The target was a TMP repeat-containing protein from Alphaproteobacteria.

Target sequence: MIDRDAYVEKAKANIDKWNAEIDKMQANAKEAQADAKIEYEKQLAEMRKQRDEAEAKMKEAQQASNAAWDDMSKGFQAAWESISDSFQSAMKRFK

Starting minibinder sequence: MSLKDKFIITLFKLYNVALQIITEFQNNFIAVDKVLKAGGEDADDKIAEIKEKSRKKIDKKWDKFNDLMEELDDLADEIEAEEAANN

Computed backbone of the complex, before any changes:
């Protein structure tokens, strides 16, 4: 079971890591040919939109009752762990 | 478009789906909190409906997440094969 403060810290750390990936995507788009640049810009815009929405929802979730939080936390923790493990696995394949 | 560009772009598609999954958990949480705060005799039924709808949305997004993970593995295999051929 994960408490609210631990979730918020983990979520912020993961968002910071993924913001670093946004920066890498910007750098790659700068060096890319026209067709790749179009796809980089499309995904970059979507990443910023999804990141902003997730951050806003996280802030709203911080204000919710402890009862609502306890009900959600187990599934949420499992999802974060699975996502983090999958990203680490994929990034290790990239050299 | 290079294989490395395709891999990076697919990683960021995975990032976008991951955020969608997190947002659906947050949406479920926020909706449940509103029902708990409002109260009423039908609160338990409303919460069950919210959770079931959320579960279905999350399951679809996990399917997409897993498809993208498979694509990443395929691209990584192709990149490794291309690099081996260049040695």
């Amino acid at each position: 079971m994960i408490d609210r403060d631990a979730y918020v810290e983990k979520a912020k750390a993961n968002i910071d890591k993924w913001n670093a990936e946004i920066d890498k995507m910007q750098a790659n788009a700068k060096e890319a040919q026209a067709d790749a640049k179009i796809e980089y810009e499309k995904q970059l815009a979507e990443m910023r939109k999804q990141r902003d929405e997730a951050e806003a929802k996280m802030k709203e979730a911080q204000q919710a009752s402890n009862a609502a939080w306890d009900d959600m936390s187990k599934g949420f923790q499992a999802a974060w762990e699975s996502i983090s493990d999958s990203f680490q696995s994929a990034m290790k394949r990239f050299k | 478009m290079s294989l490395k560009d395709k891999f990076i772009i697919t990683l960021f598609k995975l990032y976008n789906v991951a955020l969608q999954i997190i947002t659906e958990f947050q949406n479920n949480f926020i909706a449940v909190d509103k029902v708990l705060k409002a109260g009423g005799e039908d609160a338990d039924d409303k919460i069950a409906e919210i959770k079931e709808k959320s579960r279905k949305k999350i399951d679809k997004k996990w399917d997409k997440f897993n498809d993208l993970m498979e694509e990443l593995d395929d691209l990584a295999d192709e990149i490794e094969a291309e690099e081996a051929a260049n040695n």

Every structure and every change in binding described here came from a computational model that judged predicted interfaces, and none was measured.

The first candidate paired Y15L with F29I, both in the binder's first helix, and it ranked better than the starting design. Leucine at position 15 kept the tyrosine's contacts with target M47 and F87 but lost W18. Isoleucine at position 29 still lay against target A61, A68, W69 and M72, giving up only A64. Smaller aliphatic side chains may have fitted these largely nonpolar surfaces more easily than rings, though neither mutation could be credited alone. This candidate became the template, the best design so far, on which further mutations were made.

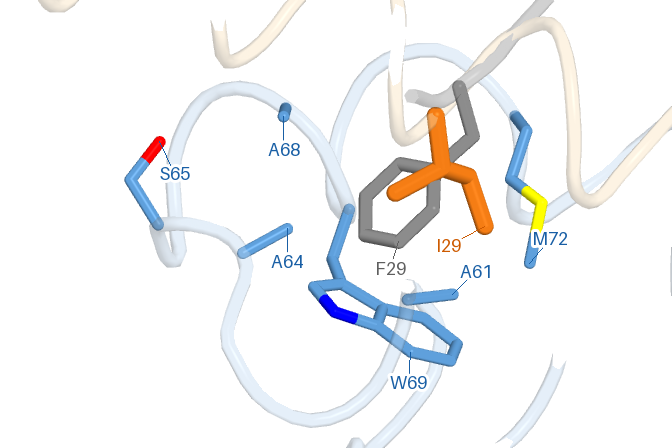
F29I beside target A61, A68, W69 and M72, with the old side chain in gray, the new one in orange and target residues in blue. Only one of the repeated predictions is pictured each time, with dashes for its possible hydrogen bonds; some don't hold up in repeat predictions, and the text doesn't count them.

N16T, also in the first helix, was predicted to strengthen binding. The asparagine had hydrogen-bonded to target Q43 and the backbone of M47 while touching E46, whereas threonine simply rested against target Q50. Hydrogen bonds at an interface must repay the cost of taking polar groups out of water, and these perhaps had not. Nearby packing also shifted, with binder F12 reaching target I22 and binder L19 reaching target I15, so the benefit may have been indirect. T16 joined the template.

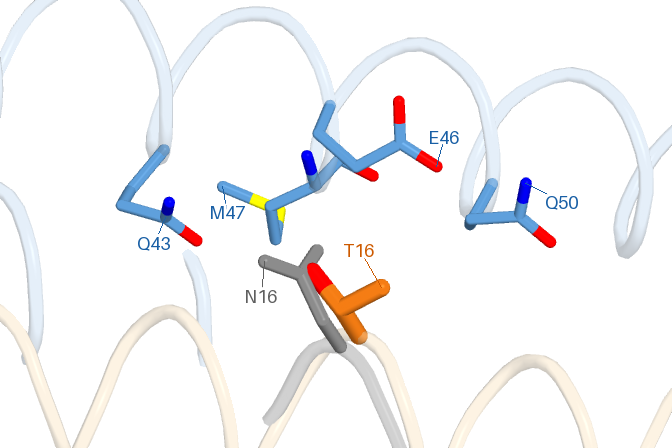
N16T with target Q43, E46, M47 and Q50.

Together, L11V and F12Y were predicted to be neutral. Valine reached target M25 and F87 just as leucine had. Tyrosine kept the phenylalanine's contacts with target I22, Y40, Q43 and L44 but lost M47. This stretch of the first helix apparently tolerated a shorter side chain alongside an added hydroxyl, and the template stayed as it was.

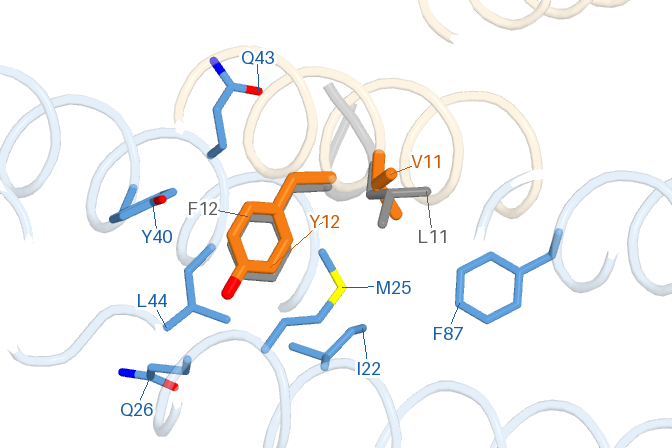
L11V and F12Y among target I22, M25, Y40, Q43, L44 and F87.

With D33L, toward the end of the first helix, computed binding went down sharply. The aspartate had hydrogen-bonded to both the backbone and the side chain of S65, in a target loop, while touching target A64 and A68. Leucine retained only A64, and binder I29 and L36 lost their contacts with target A68 and A67, respectively. A leucine side chain cannot accept hydrogen bonds, so the mutation probably removed an anchor for this end of the helix. The template kept D33.

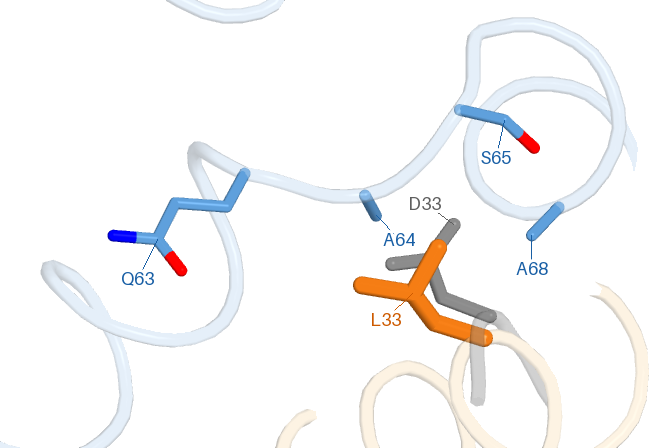
D33L next to target Q63, A64, S65 and A68.

Near the binder's N-terminus, D5N left computed binding about the same. Like aspartate, asparagine touched target A36 and Y40 and formed a hydrogen bond with Y40. The negative charge therefore seemed dispensable when a similarly shaped amide could make the same interaction. The mutation was not carried forward.

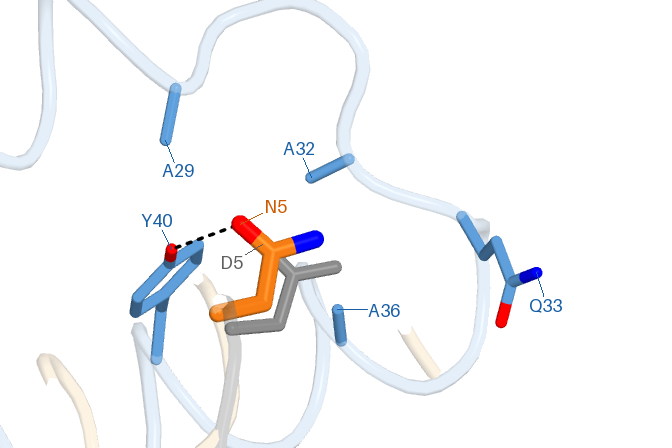
D5N with target A36 and Y40.

M69Q, in the binder's second helix, ranked level with the template. Methionine had leaned against target S86, and glutamine hydrogen-bonded to that residue instead. A serine can be satisfied just as well by water, which may explain why the new bond brought no net gain. M69 remained.

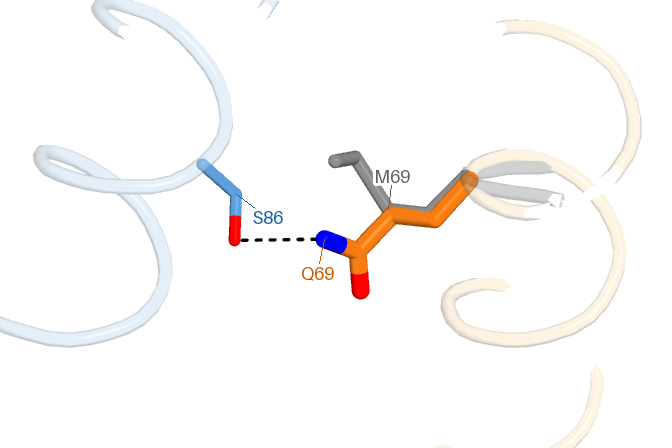
M69Q opposite target S86.

Back in the first helix, K13Q was predicted to have no real effect on binding. Lysine and glutamine both touched target Q43, and the lysine had no salt bridge with the target to lose. Its charge appeared to matter little here, and the template was unchanged.

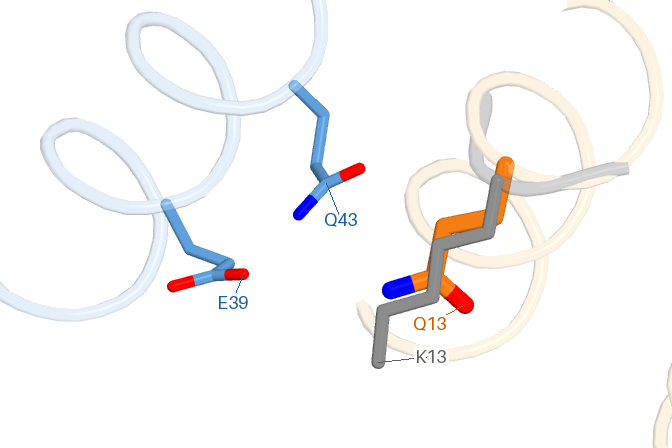
K13Q near target E39 and Q43.

The next candidate, I8V, was predicted to be neutral. Although a carbon shorter, valine met the same target residues as isoleucine: M25, Y40 and F94. Either branched hydrophobic side chain seemed sufficient for this nonpolar patch, and I8 stayed in the template.

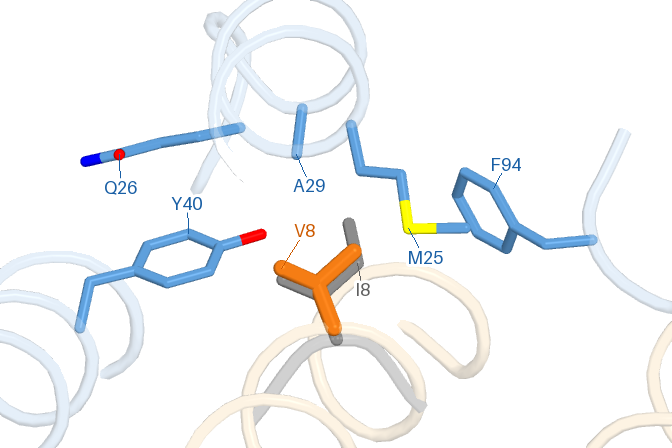
I8V among target M25, Y40 and F94.

Combining D5L and A18L in the first helix was predicted to weaken binding. Leucine at position 5 still touched target Y40 but lost the hydrogen bond to it, as well as the contact with A36. At position 18, where alanine had met only target I83, leucine also reached W18 and F87, yet binder F12 lost target M47 and binder F65 lost target I83. The missing hydrogen bond, crowding around position 18, or both could have been responsible. Neither mutation was kept.

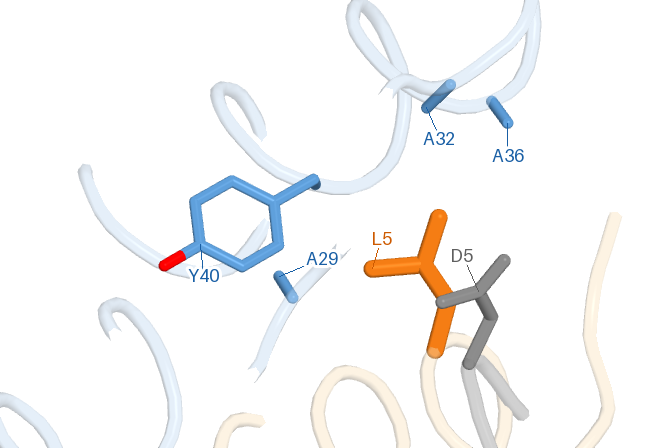
D5L with target A29, A32, A36 and Y40.

I9R ranked worse than the template. Isoleucine had lain against target E39 and Y40; arginine kept both, reached Q43 and formed a salt bridge with E39. Apart from binder D5 losing target A36, the contacts offered little to explain the decline. One possibility was that ordering and partly desolvating a long, charged side chain cost more than the salt bridge returned. I9 was retained.

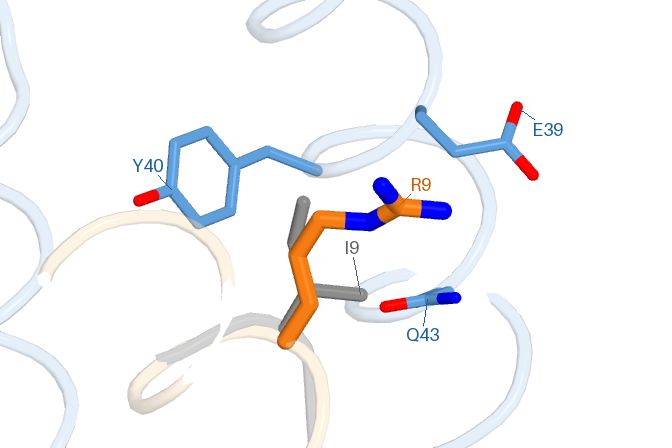
I9R alongside target E39, Y40 and Q43.

Computed binding went up with F12I. Isoleucine touched exactly the target residues that phenylalanine had, namely I22, Y40, Q43, L44 and M47, so the contacts alone did not account for the gain. Since tyrosine here had brought no benefit in its pairing with L11V, a compact aliphatic group may have suited the space between these target helices better than an aromatic ring. I12 entered the template.

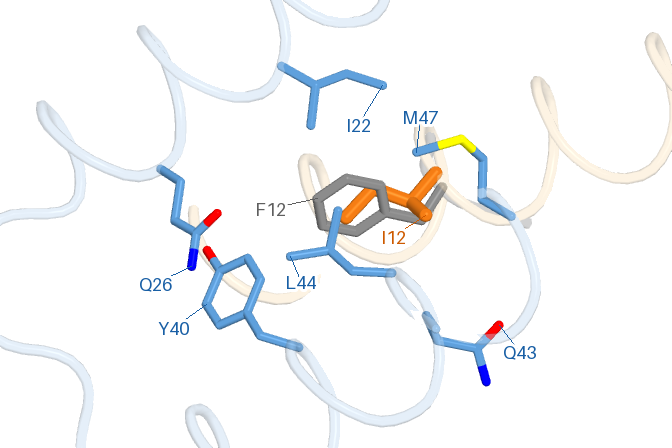
F12I surrounded by target I22, Y40, Q43, L44 and M47.

On this new template, M69Y was predicted to be neutral. Tyrosine rested against target S86, as methionine had. With a thioether, an amide and an aromatic ring all faring alike, this second-helix position appeared to place few demands on its side chain. The methionine was left in place.

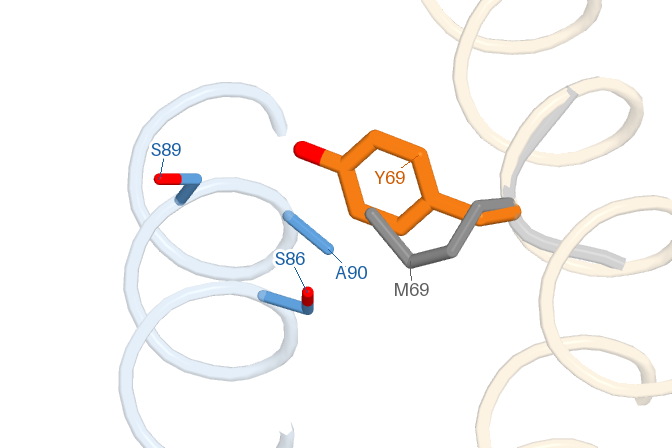
M69Y near target S86, S89 and A90.

A candidate carrying F25L and I29V ranked about the same as the template. Leucine at position 25 held on to target M72 and F76 but lost the phenylalanine's contacts with G75 and A79. Valine at position 29 kept target A68, W69 and M72 and added A61 and F76. Losses and gains along this part of the first helix may have offset each other, and the pair was not adopted.

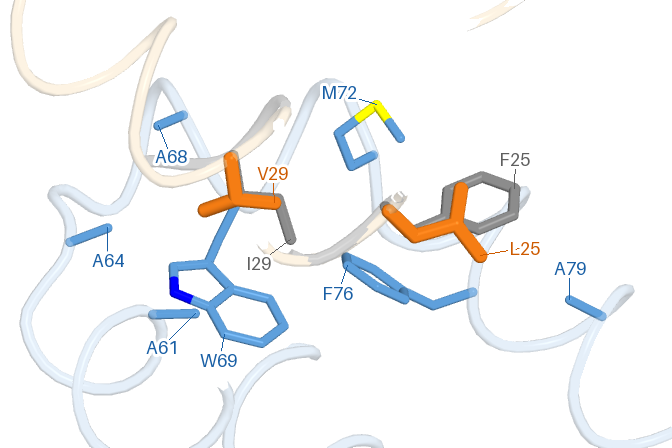
F25L and I29V with target A61, A68, W69, M72, F76 and A79.

L15F was predicted neither to boost nor to diminish binding. In the current template, leucine touched target W18, I22 and M47, and phenylalanine extended that reach to target I15, N19 and F87. Touching more of the target did not translate into a better rank. The result also cautioned against reading the first candidate as evidence that position 15 could not hold a ring. L15 stayed.

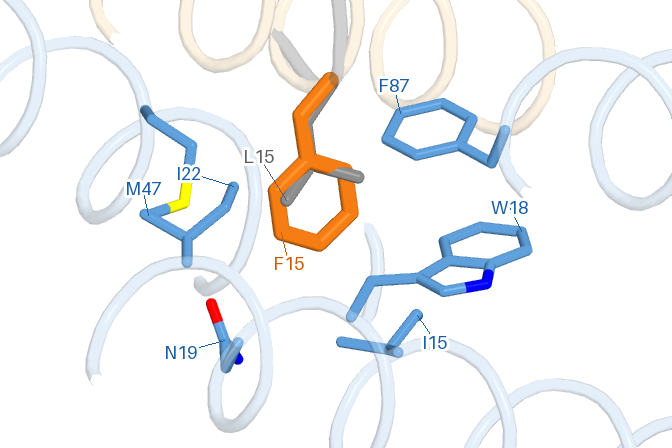
L15F among target I15, W18, N19, I22, M47 and F87.

In the second helix, F65Y with E80D made no appreciable difference to computed binding. Phenylalanine had contacted target I83 and S86, and tyrosine hydrogen-bonded to S86 and to the backbone of I83. Aspartate preserved the glutamate's salt bridge with target R93 and added another with K95. As with M69Q, competition from water may have cancelled the value of the extra polar interactions. Neither mutation entered the template.

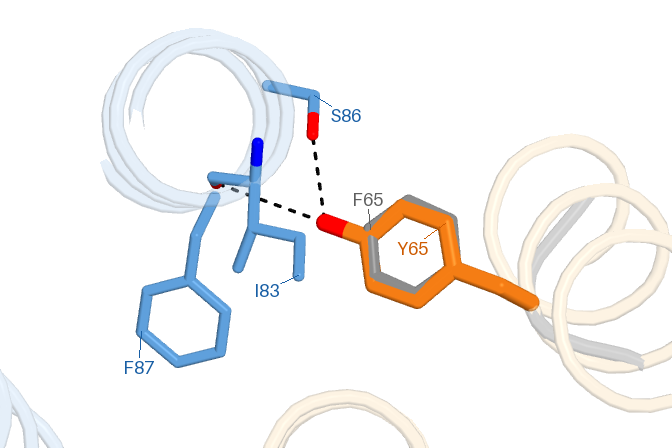
F65Y beside target I83, S86 and F87.

The prediction for I9L was neutral. Leucine maintained the isoleucine's contacts with target E39 and Y40 and also reached Q43. Arginine had touched those same residues and ranked worse, which suggested that a moderately sized nonpolar side chain mattered more here than its exact branching. The template kept its isoleucine.

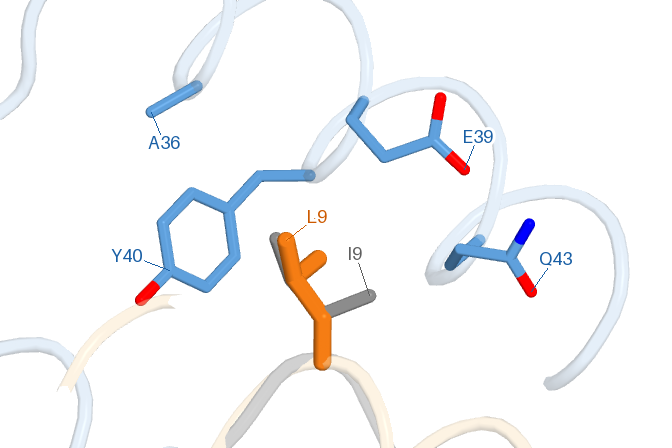
I9L with target A36, E39, Y40 and Q43.

D33E ranked on a par with the template. Glutamate lost the aspartate's contact with target A68 but still touched A64 and hydrogen-bonded to both the backbone and the side chain of S65. Set beside the steep predicted loss with leucine, this pointed to hydrogen bonding with the loop as the important feature, with some latitude in side-chain length. D33 remained.

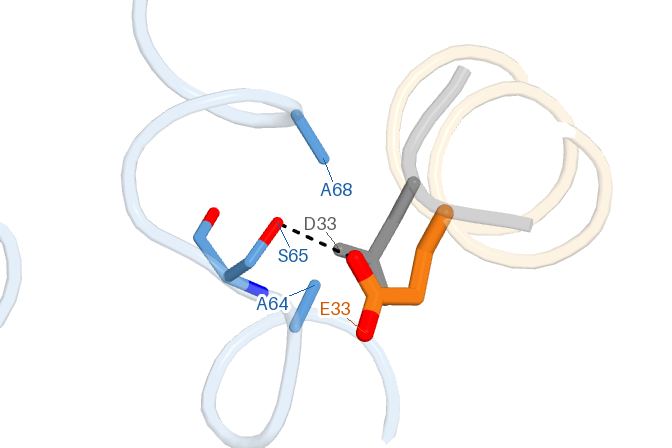
D33E next to target A64, S65 and A68.

The best design overall was the template that carried Y15L, F29I, N16T and F12I. It ranked far better than the starting design, and its interface was predicted with confidence.

Final sequence: MSLKDKFIITLIKLLTVALQIITEFQNNIIAVDKVLKAGGEDADDKIAEIKEKSRKKIDKKWDKFNDLMEELDDLADEIEAEEAANN

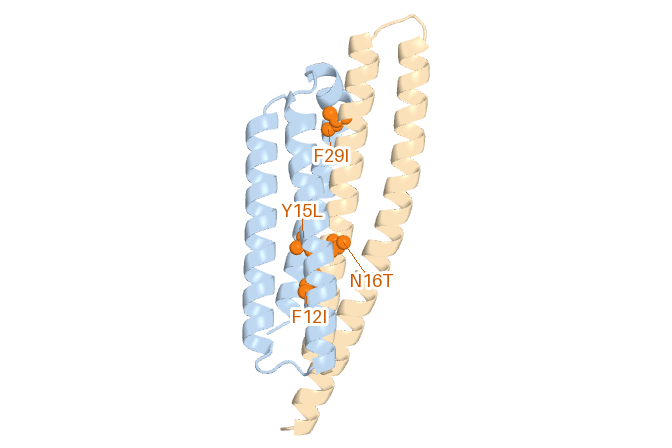
The whole final complex, with the target in pale blue, the binder in pale orange and side chains that differ from the start as orange spheres.

Taken together, the predictions favored a binder whose first helix laid a long, mostly hydrophobic stripe across the target's helices. At one end, binder I8, I9, L11, I12 and L15 covered the surface around target W18, I22, M25, Y40 and M47. Isoleucine was preferred to phenylalanine at position 12, position 9 accepted isoleucine or leucine, position 15 accepted leucine or phenylalanine, and threonine was preferred to asparagine at position 16. Farther along, binder I22, F25 and I29 met the nonpolar patch around target W69, M72, F76 and W80. The clearest polar preference was for aspartate or glutamate at binder position 33, hydrogen-bonded to target S65.

The second helix contributed W62 and F65 against target I83, together with salt bridges from binder K51 to target D71 and from binder D73, D77 and E80 to target R93, but extra polar interactions from this helix brought no predicted gain. The changes that the predictions disfavored were leucine at position 33 above all, then arginine at position 9 and the combination of leucines at positions 5 and 18, where the best design kept a hydrogen-bonding partner for target Y40 and a small alanine, respectively.